The target was an Hpt domain-containing protein from Lentisphaerota.

Target sequence: MVGIFPFDRDIWGAEKEGVAMKAEIRQYIVEELELDDEETIVMLLDSYTESLNKNLELLRESLQAGNITEAVGVAHAMKGASANIGAQPFFEVCRAIELVLKSGDVATGKKLLGDLLAMHEAFLREAL

Starting minibinder sequence: MRDEWEEFAERVRREARERGLSDKVVEALETLIERLREKGIDLEDVEDFIRDLFEYAARRRAA

Here is the predicted structure of the unmutated complex.
């Protein structure tokens, strides 16, 4: 079995993937959820962004305080919100954070939080 | 057994109208719930999603 695929970052455009998260979420809402009402699309994106901002701060604070039970709950909520709106990269990182924290691996959880913070900063710079 | 998804959708429609969201938004939320159900998303996750959306809408009115 060959593990090489014809699709790579050049086909998809590396900068497009990093810049296009909101556009991919819009595409998911239109194509997978079959919603084309602009008012609703903006509400969903803005609501998700505000939830992400709030929960990321809570996650950072709970890990800093050593409150692992709270951190697991916040990561779980962020994972669920990301699944609802089709934000796959956020879903995957939040799922990984939840899993490693449940296993007691706080150091890895803090490393993954760093990745999530960088993704979040890039996400906020994208146009709606 | 009564369909808990239909009960949830009815509550969302009622609450969205009470909050003054437009008819287009109300219809879109009903579609959203049905599509997430069809994708196999857990009802609890959709409930949390809608609650966050209503809290967002409330904050916009307060601002």
């Amino acid at each position: 079995m060959v593990g090489i695929f014809p699709f790579d970052r050049d086909i998809w455009g590396a900068e497009k993937e990093g810049v296009a998260m909101k556009a991919e979420i819009r595409q998911y809402i239109v194509e997978e959820l079959e919603l084309d009402d602009e008012e609703t699309i903006v509400m969903l994106l803005d609501s998700y962004t505000e939830s992400l901002n709030k929960n990321l701060e809570l996650l950072r604070e709970s890990l800093q305080a050593g409150n692992i039970t709270e951190a697991v709950g916040v990561a779980h909520a962020m994972k669920g919100a990301s699944a609802n709106i089709g934000a796959q990269p956020f879903f995957e990182v939040c799922r990984a954070i939840e899993l490693v924290l449940k296993s007691g691996d706080v150091a890895t959880g803090k490393k993954l939080l760093g990745d999530l913070l960088a993704m979040h900063e890039a996400f906020l710079r994208e146009a709606l | 057994m009564r369909d808990e998804w239909e009960e949830f959708a009815e509550r969302v429609r009622r609450e969205a109208r009470e909050r003054g969201l437009s008819d287009k938004v109300v219809e879109a939320l009903e579609t959203l719930i049905e599509r997430l159900r069809e994708k196999g998303i857990d009802l609890e996750d959709v409930e949390d999603f809608i609650r966050d959306l209503f809290e967002y809408a409330a904050r916009r009115r307060a601002a």

Every structure and binding outcome described here was computed, and none was measured.

The first step paired the binder substitutions L21Y and I41D, and its predicted effect on binding was negative. In the loops, Y21 lay against target M43 as leucine had, and D41 still only grazed target N84. Elsewhere, binder V25 lost its packing on target M43, and binder K39 on target E32 and L33, which may have outweighed new contacts from helix 3. The starting design remained the reference, the best so far.

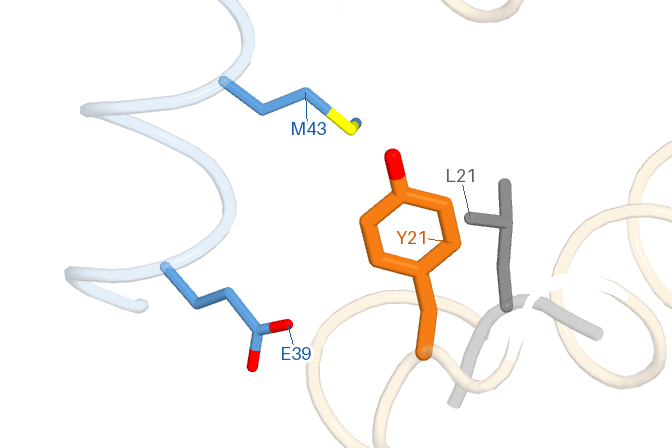
L21Y beside target E39 and M43, with the old side chain gray, the new one orange and target residues blue. These views use one predicted model apiece and draw its polar contacts as dashes; the text counts only contacts that most of the models share.

With F54L in the binder, affinity was predicted to fall. Neither side chain at this helix 3 position touched the target consistently, so the contacts offered no explanation. F54 was kept.

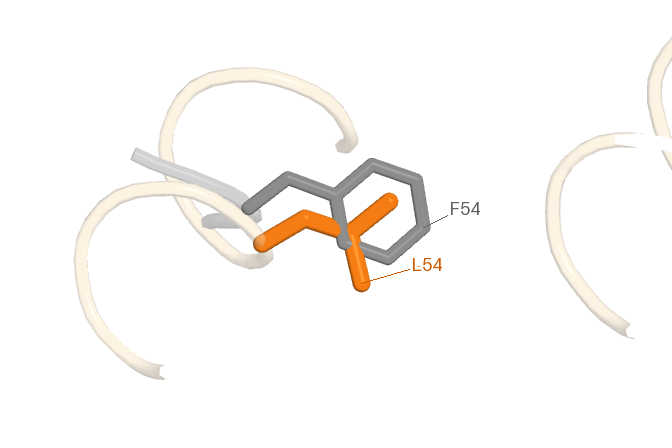
F54L, with no target residue near enough to draw.

For A28Q, the prediction was greatly enhanced binding. Alanine, in helix 2, had touched only target T40. Glutamine also reached the target's loop, packing against L35 and D37 and hydrogen bonding to D36 and to the backbone of D36 and D37. Its length probably brought the amide within reach of backbone groups, which loops often leave available. Binder K24 gained a salt bridge to target D36, while binder S22 lost its hydrogen bond to target E39. This design became the reference.

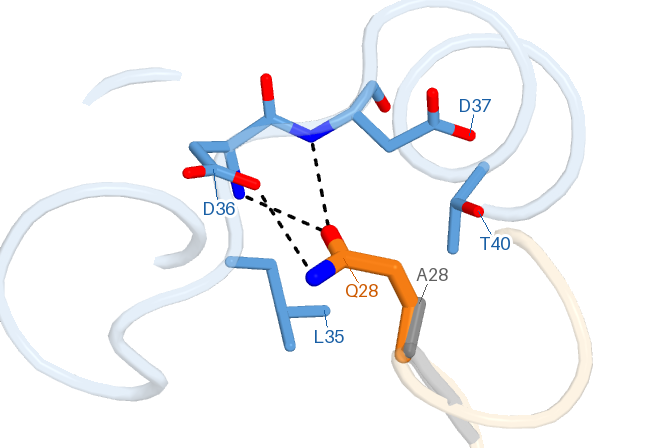
A28Q with target L35, D36, D37 and T40.

In silico, K24H with V46A lowered affinity. Histidine stayed against target D37 but, being shorter than lysine and mostly uncharged, was a poorer partner for target D36, and that salt bridge vanished. A46 gave up valine's faint contact with target N84. Either loss could have mattered, and neither substitution was retained.

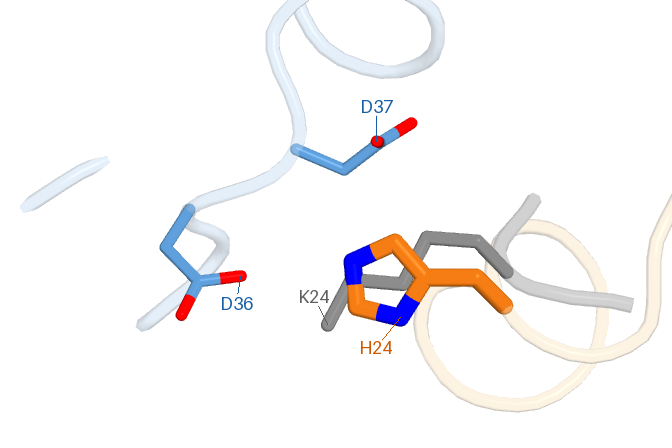
K24H with target D36 and D37.

Once T31L was introduced, binding was expected to stay level with the reference. Leucine rested on target L35 as threonine had, while its helix 2 neighbours lost some packing on target L33 and E34. The added hydrophobicity brought no evident benefit, and T31 stayed.

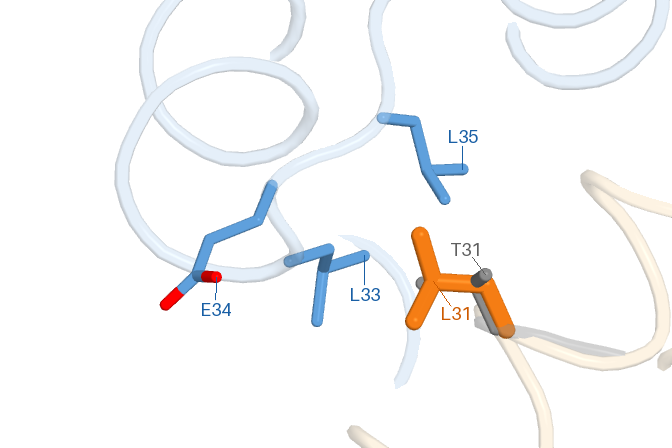
T31L with target L33, E34 and L35.

The computed effect of L36S with R59K was neutral. Serine scarcely reached target L33 and N84, which leucine had covered, while lysine preserved the salt bridge to target E50. New packing by binder L32 on target L44 and binder I41 on target N84 may have compensated. The reference was unchanged.

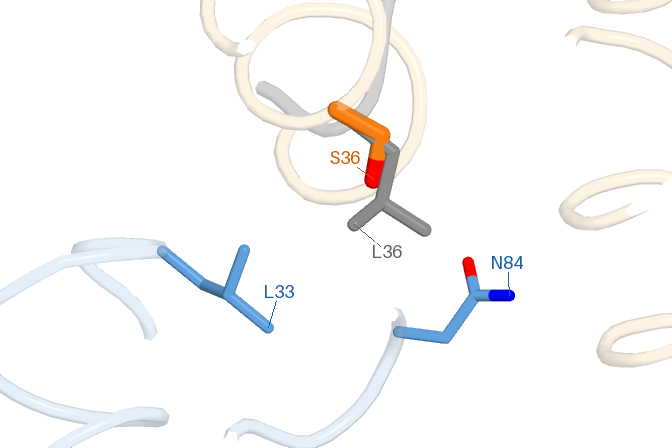
L36S with target L33 and N84.

When the binder carried E6D and R19K, its modelled affinity held steady. Both substitutions conserved charge in helix 1, at positions without persistent target contact. A salt bridge from binder R60 to target D46 disappeared at no apparent cost. The pair was not adopted.

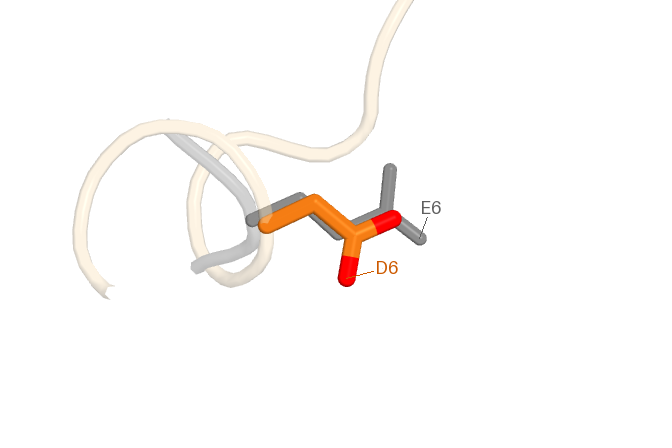
E6D, with no target residue within drawing range.

Next came F49W with L53Q, and the prediction was sharply reduced binding. In helix 3, F49 had packed against target L44, N84 and I85, and L53 against target M43 and L44. Tryptophan kept only the N84 and I85 contacts, and glutamine lay against target S47 alone. Their withdrawal from the hydrophobic patch of M43 and L44 was a likely cause, though the blame could not be divided. Both were discarded.

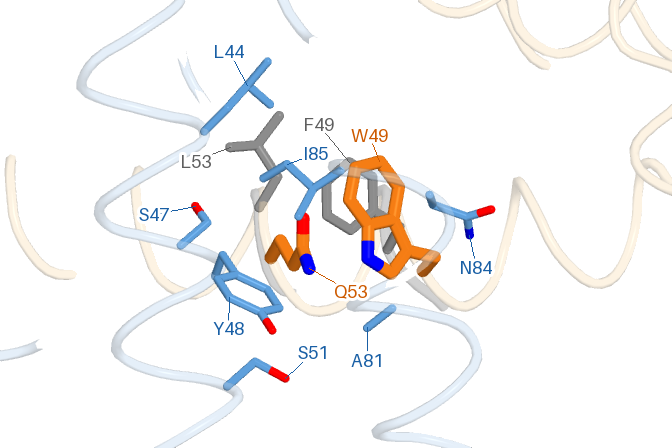
F49W and L53Q with target L44, S47, Y48, S51, A81, N84 and I85.

In silico, K24R with Q28N lowered affinity substantially. Arginine shifted the salt bridge from target D36 to D37. Asparagine, one methylene shorter than glutamine, hydrogen bonded to target T40 and lost the bonds to the target loop. This suggested that the amide needed glutamine's reach, although arginine may have contributed. K24 and Q28 stayed.

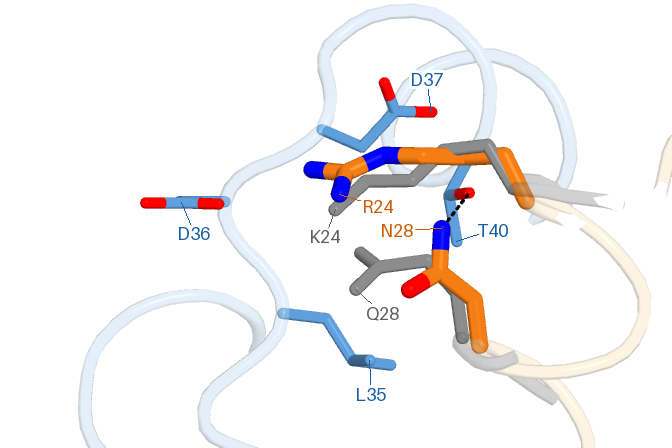
Q28N and K24R with target L35, D36, D37 and T40.

Once L36N and I41L were made, binding was expected to increase relative to the reference. Asparagine gave up leucine's packing on target L33 but hydrogen bonded to target N84, including its backbone. In the adjoining loop, L41 settled against target A83 and N84, which isoleucine had merely brushed. Binder D45 and F49 also gained contacts with target G80 and A81, respectively. Polar pairing and closer packing both plausibly helped, and the two substitutions entered the new reference together.

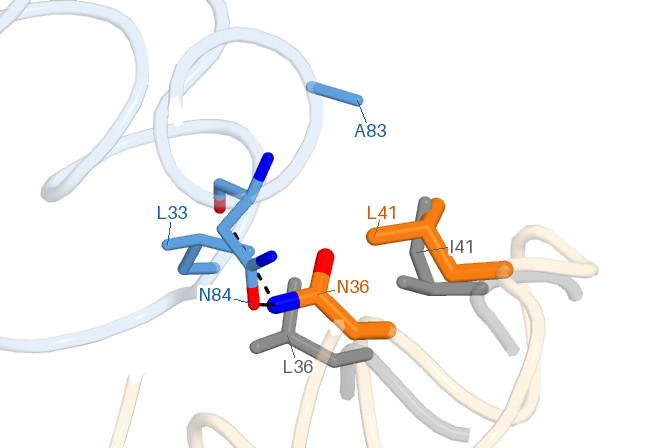
L36N and I41L with target L33, A83 and N84.

The predicted effect of N36Y was negative. Tyrosine touched target L33 and kept the bond to the backbone of target N84, but lost the other hydrogen bond to that residue. Binder L41 and D45 lost their packing on target A83 and G80, perhaps because the ring was too bulky for a close approach. N36 was retained.

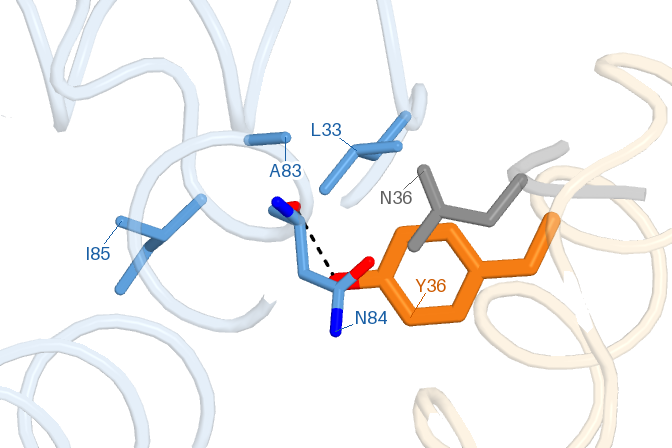
N36Y with target L33, A83, N84 and I85.

With T31L placed in the newer reference, affinity was predicted to hold steady. Leucine touched target E34 as well as L35, but the extra contact apparently added little, and threonine again stayed.

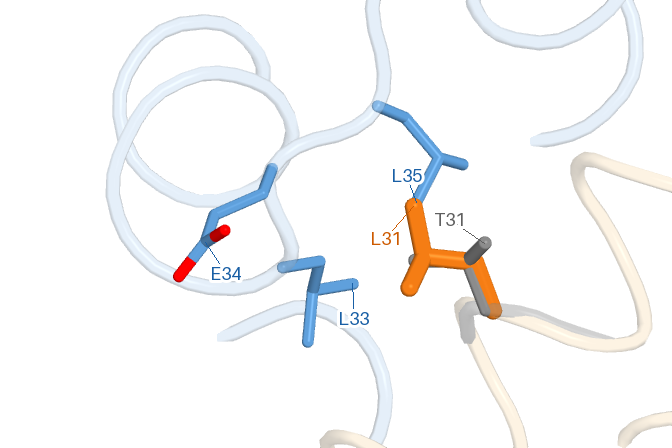
T31L in the newer reference, with target L33, E34 and L35.

For L53H, the computation indicated reduced binding. Histidine still lay against target M43 and L44 and added a hydrogen bond to target S47, but other packing was lost, including that of binder Y56 on target M43. A polar ring seemed to suit this hydrophobic patch less well than leucine, which was kept.

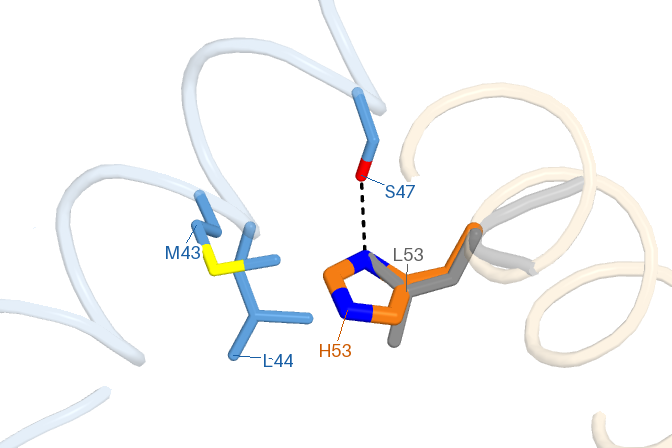
L53H with target M43, L44 and S47.

In silico, V46R with L53Y lowered affinity severely. Valine had lightly touched target N84, and leucine had covered target M43 and L44. The variant could not be placed reliably on the target, so crowding by the two larger side chains remained conjecture. The reference stood.

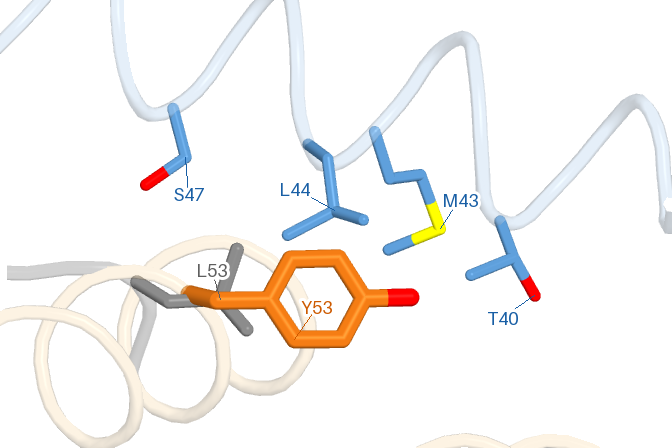
L53Y with target T40, M43, L44 and S47.

Once V25T was introduced, binding was expected to match the reference. This helix 2 position exchanged packing on target E39 for a hydrogen bond to target T40, apparently an even trade between side chains of similar shape. V25 was kept.

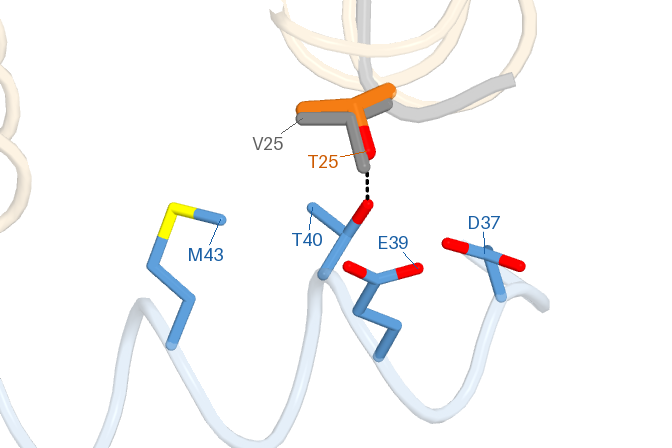
V25T with target D37, E39, T40 and M43.

The modelled effect of M1S was neutral. Neither residue at the binder's N terminus made lasting target contact, and lost packing between binder N36 and target N84 had no evident consequence. The substitution was not carried forward.

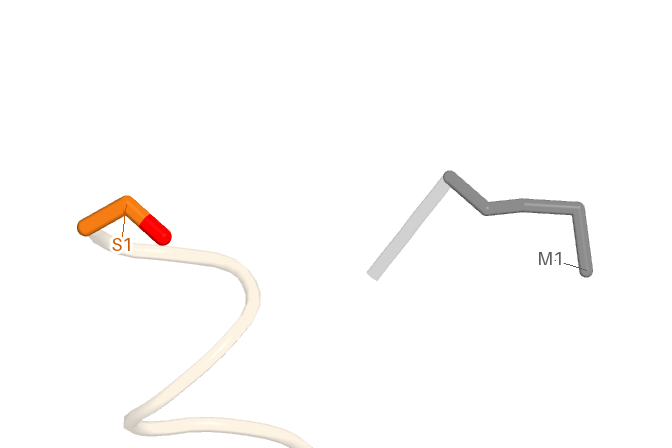
M1S, with the old binder laid onto the new pose and no target residue near enough to draw.

The best design overall carried A28Q, L36N and I41L. It was predicted to bind far better than the start, with a confidently modelled interface.

Final sequence: MRDEWEEFAERVRREARERGLSDKVVEQLETLIERNREKGLDLEDVEDFIRDLFEYAARRRAA

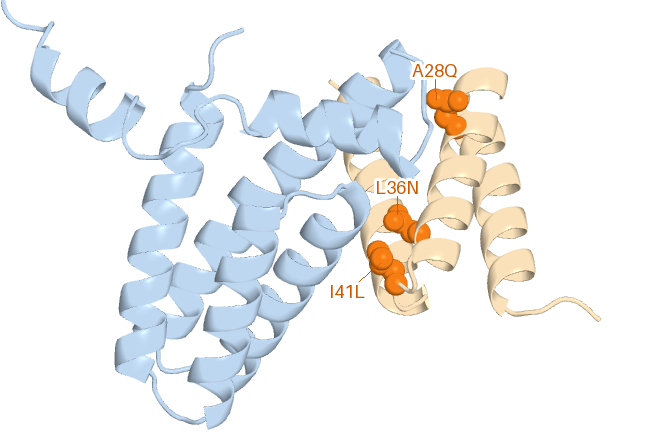
The final complex, with the target pale blue, the binder pale orange and the side chains changed by A28Q, L36N and I41L as orange spheres.

Against this target, the predictions favored a binder that used helices 2 and 3 to combine hydrophobic packing with well-placed amides. The clearest preference was glutamine at position 28, long enough to hydrogen bond to the target loop at D36 and D37. Asparagine at 36 together with leucine at 41 suited target A83 and N84. Binder F49 and L53 supplied nonpolar cover for target M43, L44 and I85, with binder Y56 alongside. Basic residues at 35, 39 and 59 paired with target E34, E32 and E50.

The predictions disfavored histidine at 53, tyrosine at 36 and leucine at 54. Paired substitutions also argued, less directly, against shortening Q28, replacing K24, enlarging F49, placing other polar or bulky residues at 53, or combining Y21 with D41. The substitutions tried at 25, 31, the N terminus and in helix 1 offered no predicted gain.